Biochemist: The target is a type II toxin-antitoxin system RelE/ParE family toxin from Rhodobacterales: MPHLRLTRAARTDLREIYAYTYVEWGEQQADSYLDGLEQAMDRVAKGSATIRPLQSKHPNMLKLKQGRHLIVLRETGDDQILVVRVLHERMDIDAHLGGQ

The starting design is an antibody Fv: VH: EVQLVESGGGLVQPGGSLRLSCAASGFTFSKYEFNWVRQAPGKGLEWVSYIYRRSSIIYYADSVKGRFTISRDNAKNSLYLQMNSLRAEDTAVYYCARLNPVYYGDEIYEVIYYWGQGTLVTVSS VL: DIVMTQSPLSLPVTPGEPASISCRSSQSLLDSNGKDYLDWYLQKPGQSPQLLIYLASQLDSGVPDRFSGSGSGTDFTLKISRVEAEDVGVYYCMQSDDDYTFGQGTRLEIK

Predicted starting complex, target first:
């Protein structure tokens, strides 16, 4: 059923977002914000998310915006989607997508 | 104190099924990711499966894909491994293991850190 | 699929002498942040595995400083400067880049 994978970098991104949000706005906000990102990923896995092309130097990248972050995705096969990174909307996406 | 206790191992015939459980305590179960890792008698460690905090993200080793199913029940603080179509080469001690955050400077990484005691599965005629 | 290859597979050592264990990955484990996704574990007789070193070179809390890890990319080394009796067991490297793969293990024994 699930066809979603996370890169190691994407897992790290999620942990760092939680830690930052915790420091800035406390545990409840950090829990809620991470839950929102995770629910967005659940929708991708179920095929119910609106995924759009990512305009970047890296071909075949897709995006899903959730809150202040972009969930950067790539299709890797007929049934698989890879979460490549979870980047703040203001980040230089091409700088963070090396070799994906 | 973090504790992981596996159960459900035993003797089963080839083609049979077993369900392993891992009962967790001493931490907020729903905030952590888990692995199953196995070790055949006298052999090395072999990663079996991974589950994220959300059950939508699950990985399997090629050797068990289509036969094993990892799951979690956050309300019961429990991790499961449903093993179907068992083969002799599945004979092993099965460990559940929790990922733990580690730091390098300001960056956060994860490692497999806490392990249970293991439960023995024997697949034999 | 990443293949992890350890050598030697058996390592008899005289107490007080140094030991060195090699681990090779079929693909680079180095990420864009300059970190290698390579961890080292020890399984002592009759026990579950325990973490020794993470990210190639970082000692876990409570691990004696006679242990060290080095290397990058595809070639990694665990060293013990002076082997003690309590160091007996099987040492595993493990890649954690995308999923997980253990090496075959290196059994360290006291001569």
């Amino acid at each position: 059923m699930p066809h979603l994978r996370l890169t190691r970098a994407a897992r790290t991104d999620l942990r760092e977002i939680y830690a930052y949000t915790y420091v800035e706005w406390g545990e409840q906000q950090a829990d809620s914000y991470l839950d929102g990102l995770e629910q967005a990923m659940d929708r991708v896995a179920k095929g119910s998310a609106t995924i759009r092309p990512l305009q970047s130097k890296h071909p075949n990248m897709l995006k899903l915006k959730q809150g202040r972050h972009l969930i950067v995705l790539r299709e890797t096969g007929d049934d698989q989607i890879l979460v490549v990174r979870v980047l703040h909307e203001r980040m230089d996406i091409d700088a963070h997508l090396g070799g994906q | 104190e973090v504790q992981l206790v596996e159960s459900g191992g035993g003797l089963v015939q080839p083609g049979g099924s077993l369900r392993l459980s891992c009962a967790a305590s001493g931490f907020t179960f729903s905030k952590y990711e888990f692995n199953w890792v196995r070790q055949a008698p006298g052999k090395g460690l072999e990663w079996v499966s991974y589950i994220y905090r959300r059950s939508s993200i699950i990985y399997y080793a090629d050797s068990v894909k289509g036969r094993f199913t990892i799951s979690r029940d956050n309300a019961k603080n429990s991790l499961y491994l449903q093993m179907n179509s068992l083969r002799a080469e599945d004979t092993a001690v099965y460990y559940c293991a929790r990922l733990n955050p580690v730091y390098y400077g300001d960056e956060i990484y994860e490692v497999i850190y806490y392990w249970g005691q293991g439960t023995l599965v024997t697949v034999s005629s | 699929d990443i293949v992890m290859t350890q050598s030697p597979l058996s390592l008899p050592v005289t107490p007080g002498e140094p030991a060195s264990i090699s681990c090779r990955s079929s693909q680079s484990l180095l990420d864009s942040n300059g970190k290698d996704y390579l961890d080292w574990y020890l399984q002592k007789p009759g026990q579950s595995p325990q973490l020794l070193i993470y990210l190639a070179s970082q000692l876990d809390s409570g691990v004696p400083d006679r242990f060290s890890g080095s290397g990058s990319g595809t070639d990694f080394t665990l060293k013990i400067s002076r082997v003690e009796a309590e160091d007996v067991g099987v040492y595993y490297c493990m890649q954690s880049d995308d999923d997980y793969t253990f090496g075959q293990g290196t059994r360290l024994e006291i001569k």

How does it sit?

Structural biologist: The structures and binding changes all come from computation, not measurement. H: and L: mark the antibody's heavy and light chains, unprefixed residues are the target's, and numbering is sequential along each chain.

CDR-H2 covers the strand from Leu4 to Leu6 and an acidic helical face bearing Asp35, Glu38 and Asp42. CDR-H3 and the light chain meet a basic helical stretch bearing Arg8, Arg11 and Arg15. In CDR-H1, H:Lys31 pairs with Glu27 and Asp31.

Biochemist: What happens with H:Glu33→Tyr, H:Arg54→Met and H:Glu110→Asp?

Structural biologist: That step is predicted to be very damaging. Originally, both glutamates form salt bridges with Arg15, while H:Arg54 bridges to Asp35 and Asp42. The variant cannot be placed reliably. Removing complementary charges is a plausible cause, but no substitution can be singled out.

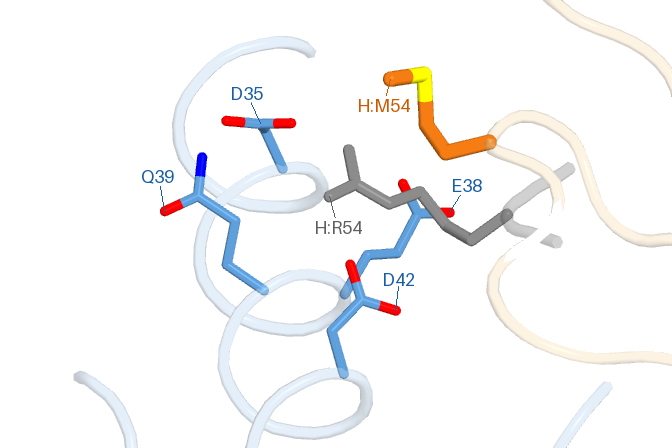
H:Arg54→Met overlaid on the earlier pose near Asp35 and Asp42, with the old side chain gray, the new one orange and target residues blue. In every panel, a dashed line is a polar contact in that particular model; the text follows the consensus of the predictions, so the two can differ.

Biochemist: And H:Tyr52→Ile with H:Arg54→His?

Structural biologist: This is expected to be a much weaker binder. H:Tyr52 rests against Leu6 and hydrogen-bonds to Glu38. Isoleucine has no hydroxyl, and histidine is shorter than arginine and mostly uncharged. Both could loosen the hold on the acidic face, though the new pose is uncertain.

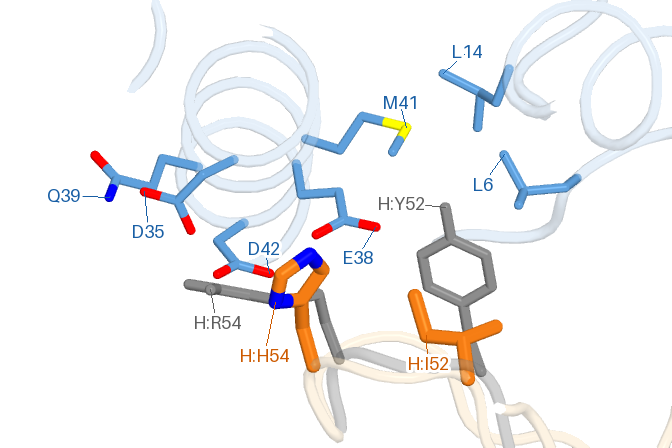
H:Tyr52→Ile and H:Arg54→His overlaid on the earlier pose near Leu6, Glu38 and Asp42.

Biochemist: What about H:Ile108→Lys?

Structural biologist: The predicted effect is strongly negative. This CDR-H3 isoleucine lies against Arg15, and no dependable pose emerges with lysine. I infer that a compact hydrocarbon suits the arginine's flank better than another positive charge.

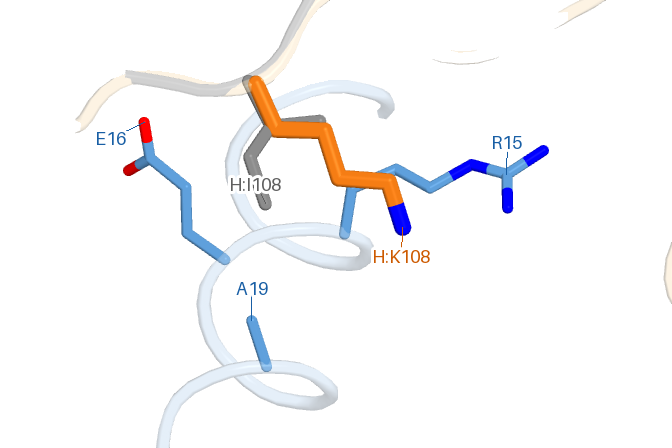
H:Ile108→Lys overlaid on the earlier pose beside Arg15 and Glu16.

Biochemist: How does L:Asp97→Asn fare?

Structural biologist: It is predicted to boost binding and becomes the best design so far. Both side chains, in CDR-L3, only graze Arg8, so the contacts don't explain the gain.

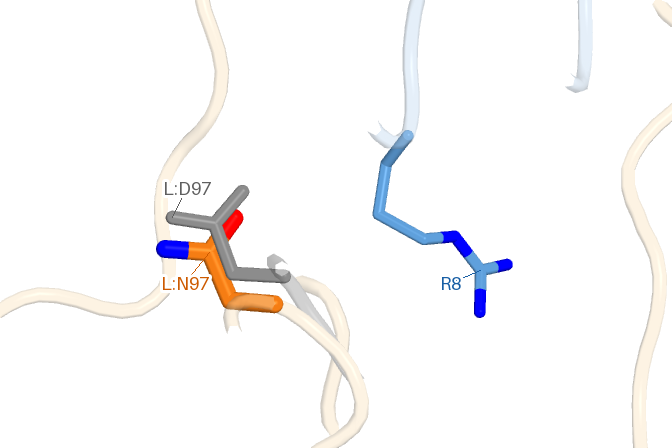
L:Asp97→Asn beside Arg8.

Biochemist: From there, L:Tyr100→Gln?

Structural biologist: That is predicted to diminish binding sharply. The CDR-L3 tyrosine hydrogen-bonds to Arg11, whereas the glutamine variant has no trustworthy placement. Glutamine can hydrogen-bond too, so the ring's reach and rigidity may matter.

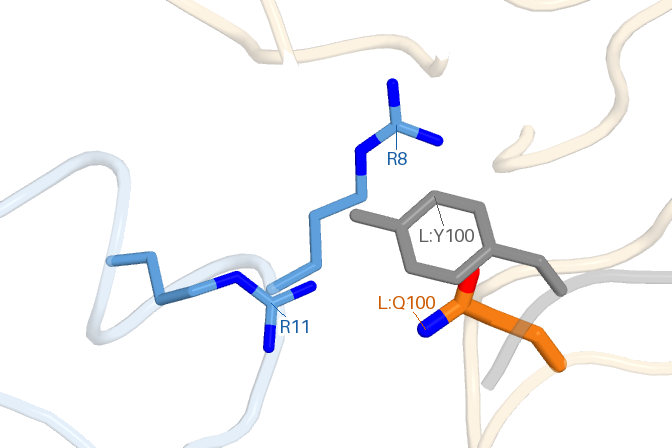
L:Tyr100→Gln near Arg8 and Arg11.

Biochemist: And H:Arg54→Pro by itself?

Structural biologist: It is expected to be a weaker binder. Proline keeps the contact with Glu38 but loses the salt bridges to Asp35 and Asp42. That suggests arginine's charge is useful here, although proline also constrains the backbone.

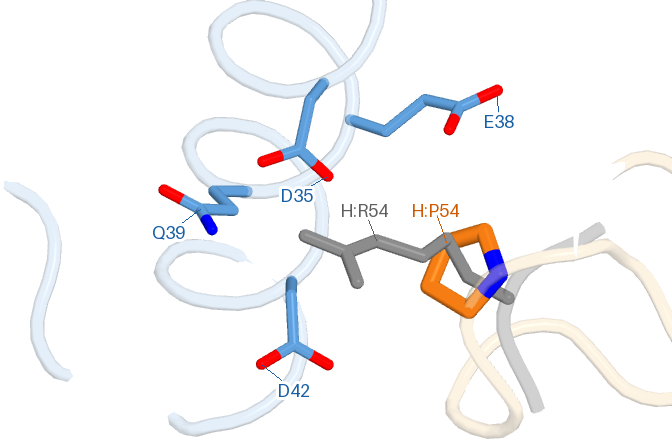
H:Arg54→Pro facing Asp35, Glu38 and Asp42.

Biochemist: What comes of H:Tyr59→Lys with L:Ser96→Tyr?

Structural biologist: Together they are predicted to be highly damaging. H:Tyr59 lies along Arg5 and hydrogen-bonds to the Leu6 backbone, while L:Ser96 makes a backbone hydrogen bond to Arg8. The variant's pose is unresolved. Lysine might repel Arg5, or the new tyrosine might crowd Arg8.

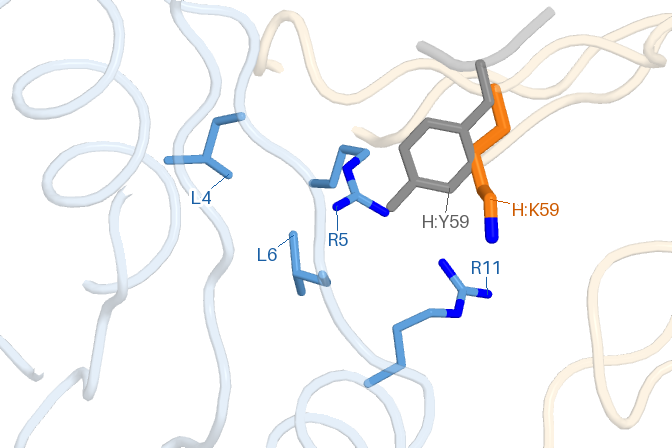
H:Tyr59→Lys near Arg5 and Leu6.

Biochemist: Take H:Arg54→Leu, H:Ile57→Leu and H:Glu107→Tyr.

Structural biologist: The predicted effect is heavily negative, with no reliable pose. Leucine cannot make the salt bridges of H:Arg54, and the other leucine reshapes a side chain that fits against Leu4 and Leu6. Tyrosine removes a like-charge pairing of H:Glu107 with Glu16, but any benefit is hidden in the combination.

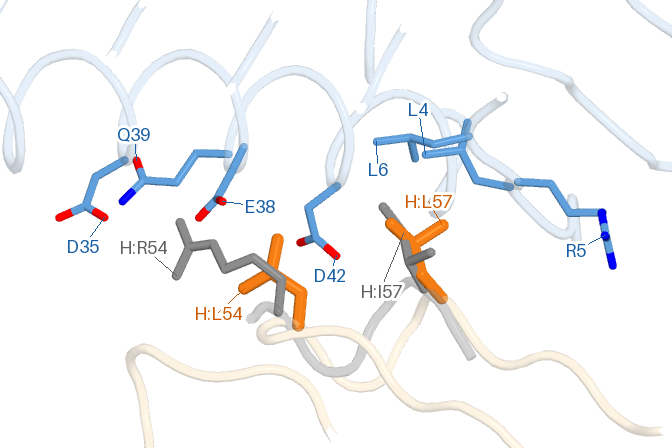
H:Arg54→Leu and H:Ile57→Leu near Leu4, Leu6, Asp35 and Asp42.

Biochemist: How about H:Lys31→Arg, H:Tyr52→Asp and H:Ser56→Asn?

Structural biologist: This is expected to be a far weaker binder, and its placement is unclear. Arginine retains the charge that pairs with Glu27 and Asp31, but aspartate puts negative charge where tyrosine meets Glu38, and asparagine may disturb the serine's hydrogen bond to Asp42. Repulsion is my suspicion, though nothing isolates it.

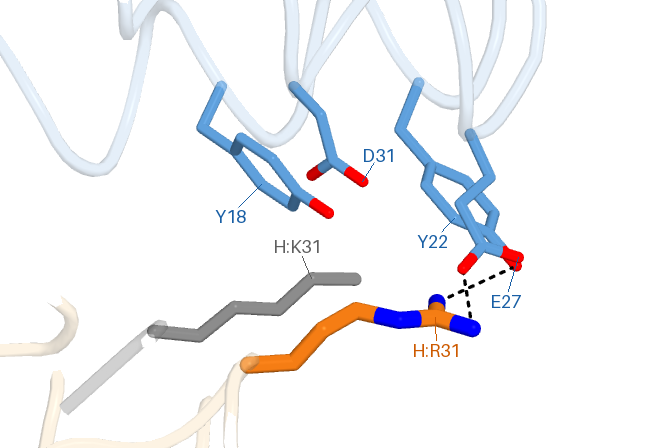
H:Lys31→Arg near Glu27 and Asp31.

Biochemist: What do H:Leu99→Glu and H:Glu110→Asp do?

Structural biologist: They are predicted to be strongly advantageous, and both join L:Asp97→Asn in the best design so far. Like the leucine, H:Glu99 only brushes Arg11. H:Asp110 keeps the backbone hydrogen bond to Arg8 and the salt bridge to Arg15, but loses the glutamate's bridge to Arg11.

Extra negative charge in CDR-H3 may suit these arginines, yet the contacts don't account for so large a gain. H:Glu110→Asp also appeared in the damaging first step, so a combination says little about each member.

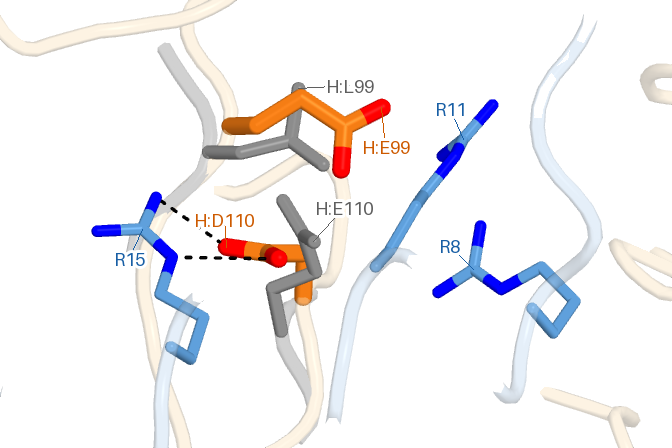
H:Leu99→Glu and H:Glu110→Asp near Arg8, Arg11 and Arg15.

Biochemist: On that background, H:Tyr52→Asp, H:Ile58→Arg and H:Asp106→Ala?

Structural biologist: They are predicted to diminish binding greatly, and no convincing pose results. H:Ile58 and H:Asp106 only skim Leu4 and Glu16, respectively. Losing the tyrosine's contacts with Leu6 and Glu38 therefore seems the likeliest cause, without being isolated.

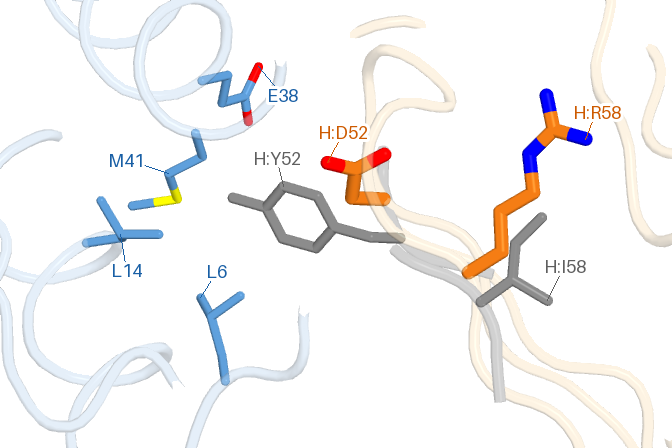
H:Tyr52→Asp and H:Ile58→Arg near Leu6, Glu38 and Met41.

Biochemist: And H:Ile108→His?

Structural biologist: It is predicted to be severely damaging. Histidine still lies against Arg15 and Glu16, keeps the backbone hydrogen bond to Glu16 and adds another bond to it. However, the backbone bond to Thr12 disappears. Elsewhere, L:Ser96 gains a backbone bond to Arg8, and H:Ser56 loses its close fit against Asp42.

These trades hardly explain the size of the loss, but together with lysine they suggest a preference for a nonpolar side chain.

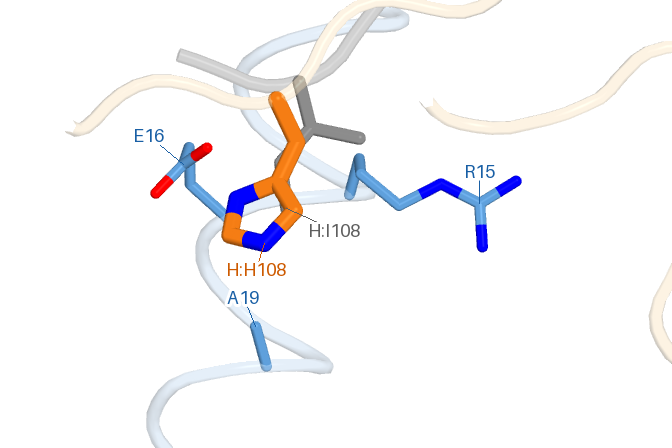
H:Ile108→His beside Arg15 and Glu16.

Biochemist: What does L:Tyr100→Asp give?

Structural biologist: The predicted effect is negative. Tyrosine by now hydrogen-bonds to both Arg8 and Arg11, while aspartate makes no lasting contact. Its charge looks suitable, but it is probably too short, which fits the idea from glutamine that reach and shape matter.

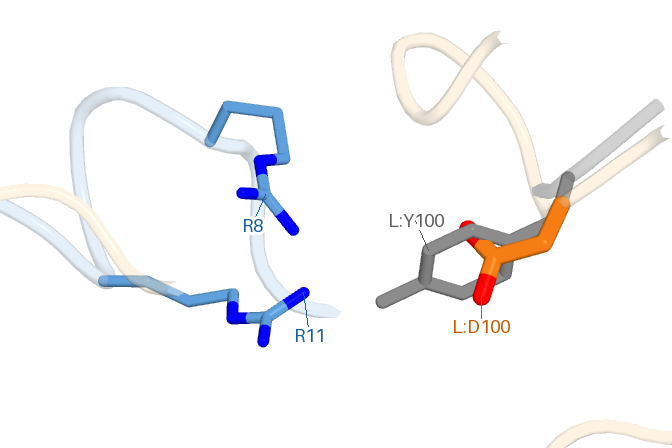
L:Tyr100→Asp near Arg8 and Arg11.

Biochemist: Consider H:Tyr52→Leu, H:Ile58→Leu and H:Asp106→Asn.

Structural biologist: That is expected to be a much weaker binder. H:Leu52 meets Arg11 instead of Leu6 and Glu38, and H:Asn106 has no persistent contact. H:Leu58 touches His3, and both it and H:Ser56 form backbone hydrogen bonds with Leu4. H:Arg53 and H:Ile57 gain contacts with Glu38 and Met41, respectively.

Meanwhile, H:Tyr50 leaves Arg11, H:Tyr59 loses its bond to Leu6, and H:Ile108 loses its bond to Thr12. CDR-H2 appears to shift, with the new contacts failing to compensate.

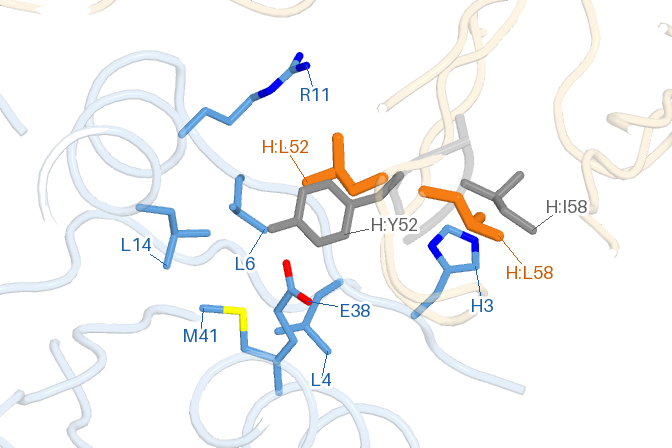
H:Tyr52→Leu and H:Ile58→Leu near His3, Leu4, Arg11 and Glu38.

Biochemist: And H:Ser55→Pro, H:Ser56→Thr and H:Glu107→Arg?

Structural biologist: This step is predicted to be advantageous, and all three carry forward. H:Ser55 only grazes Pro2, and its replacement has no stable contact. H:Thr56 keeps the hydrogen bond to Asp42 and also reaches Ala45, plausibly through its extra methyl group. H:Arg107 turns a marginal encounter between like charges into a salt bridge with Glu16. Either new contact could help, but their shares are unknown.

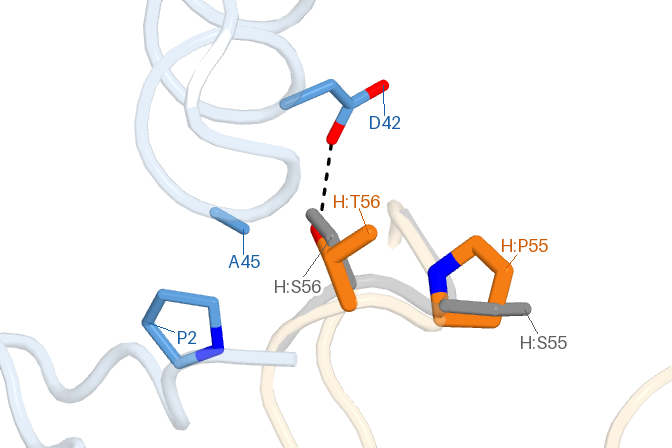
H:Ser55→Pro and H:Ser56→Thr near Pro2, Asp42 and Ala45.

Biochemist: Which design comes out best overall?

Structural biologist: That one, combining L:Asp97→Asn, H:Leu99→Glu, H:Glu110→Asp, H:Ser55→Pro, H:Ser56→Thr and H:Glu107→Arg. It is expected to be a far stronger binder than the start, with a confidently modelled interface in which H:Glu99 now forms a salt bridge with Arg11.

Its sequence is: VH: EVQLVESGGGLVQPGGSLRLSCAASGFTFSKYEFNWVRQAPGKGLEWVSYIYRRPTIIYYADSVKGRFTISRDNAKNSLYLQMNSLRAEDTAVYYCARENPVYYGDRIYDVIYYWGQGTLVTVSS VL: DIVMTQSPLSLPVTPGEPASISCRSSQSLLDSNGKDYLDWYLQKPGQSPQLLIYLASQLDSGVPDRFSGSGSGTDFTLKISRVEAEDVGVYYCMQSNDDYTFGQGTRLEIK

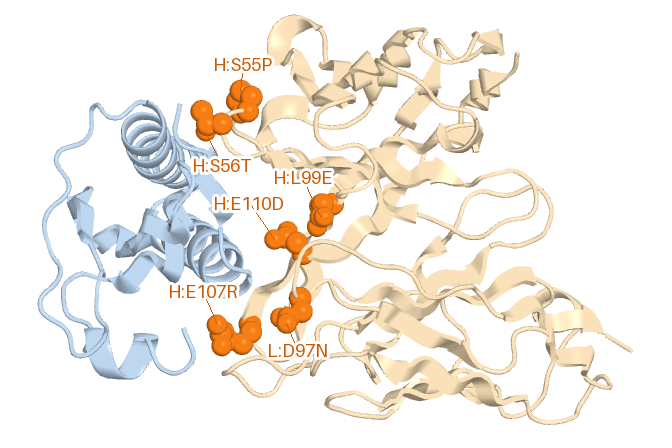
The final complex, with the target pale blue, the binder pale orange and side chains that differ from the start as orange spheres.

Biochemist: So what does this target want from a binder?

Structural biologist: The predictions favor charges matched to each patch. H:Glu33, H:Glu99 and H:Asp110 face Arg11 and Arg15, and L:Asp99 pairs with Arg5. Positive side chains meet the acids: H:Lys31 at Glu27 and Asp31, H:Arg53 at Glu38, H:Arg54 at Asp35 and Asp42, and H:Arg107 at Glu16.

They also favor shape: tyrosines at H:52, H:59 and L:100 for reach and hydrogen bonding, isoleucine at H:57 against the strand's leucines and at H:108 against Arg15, and a small hydroxyl-bearing residue at H:56 beside Asp42. Single substitutions support H:Arg54, H:Ile108 and L:Tyr100 most directly, while the rest depend on contacts and combined changes.

The predictions argue against removing the arginine at H:54, putting lysine or histidine at H:108, and exchanging those tyrosines for smaller residues, even one whose charge seems to match. They favor keeping those anchors and varying the lightly engaged positions around them.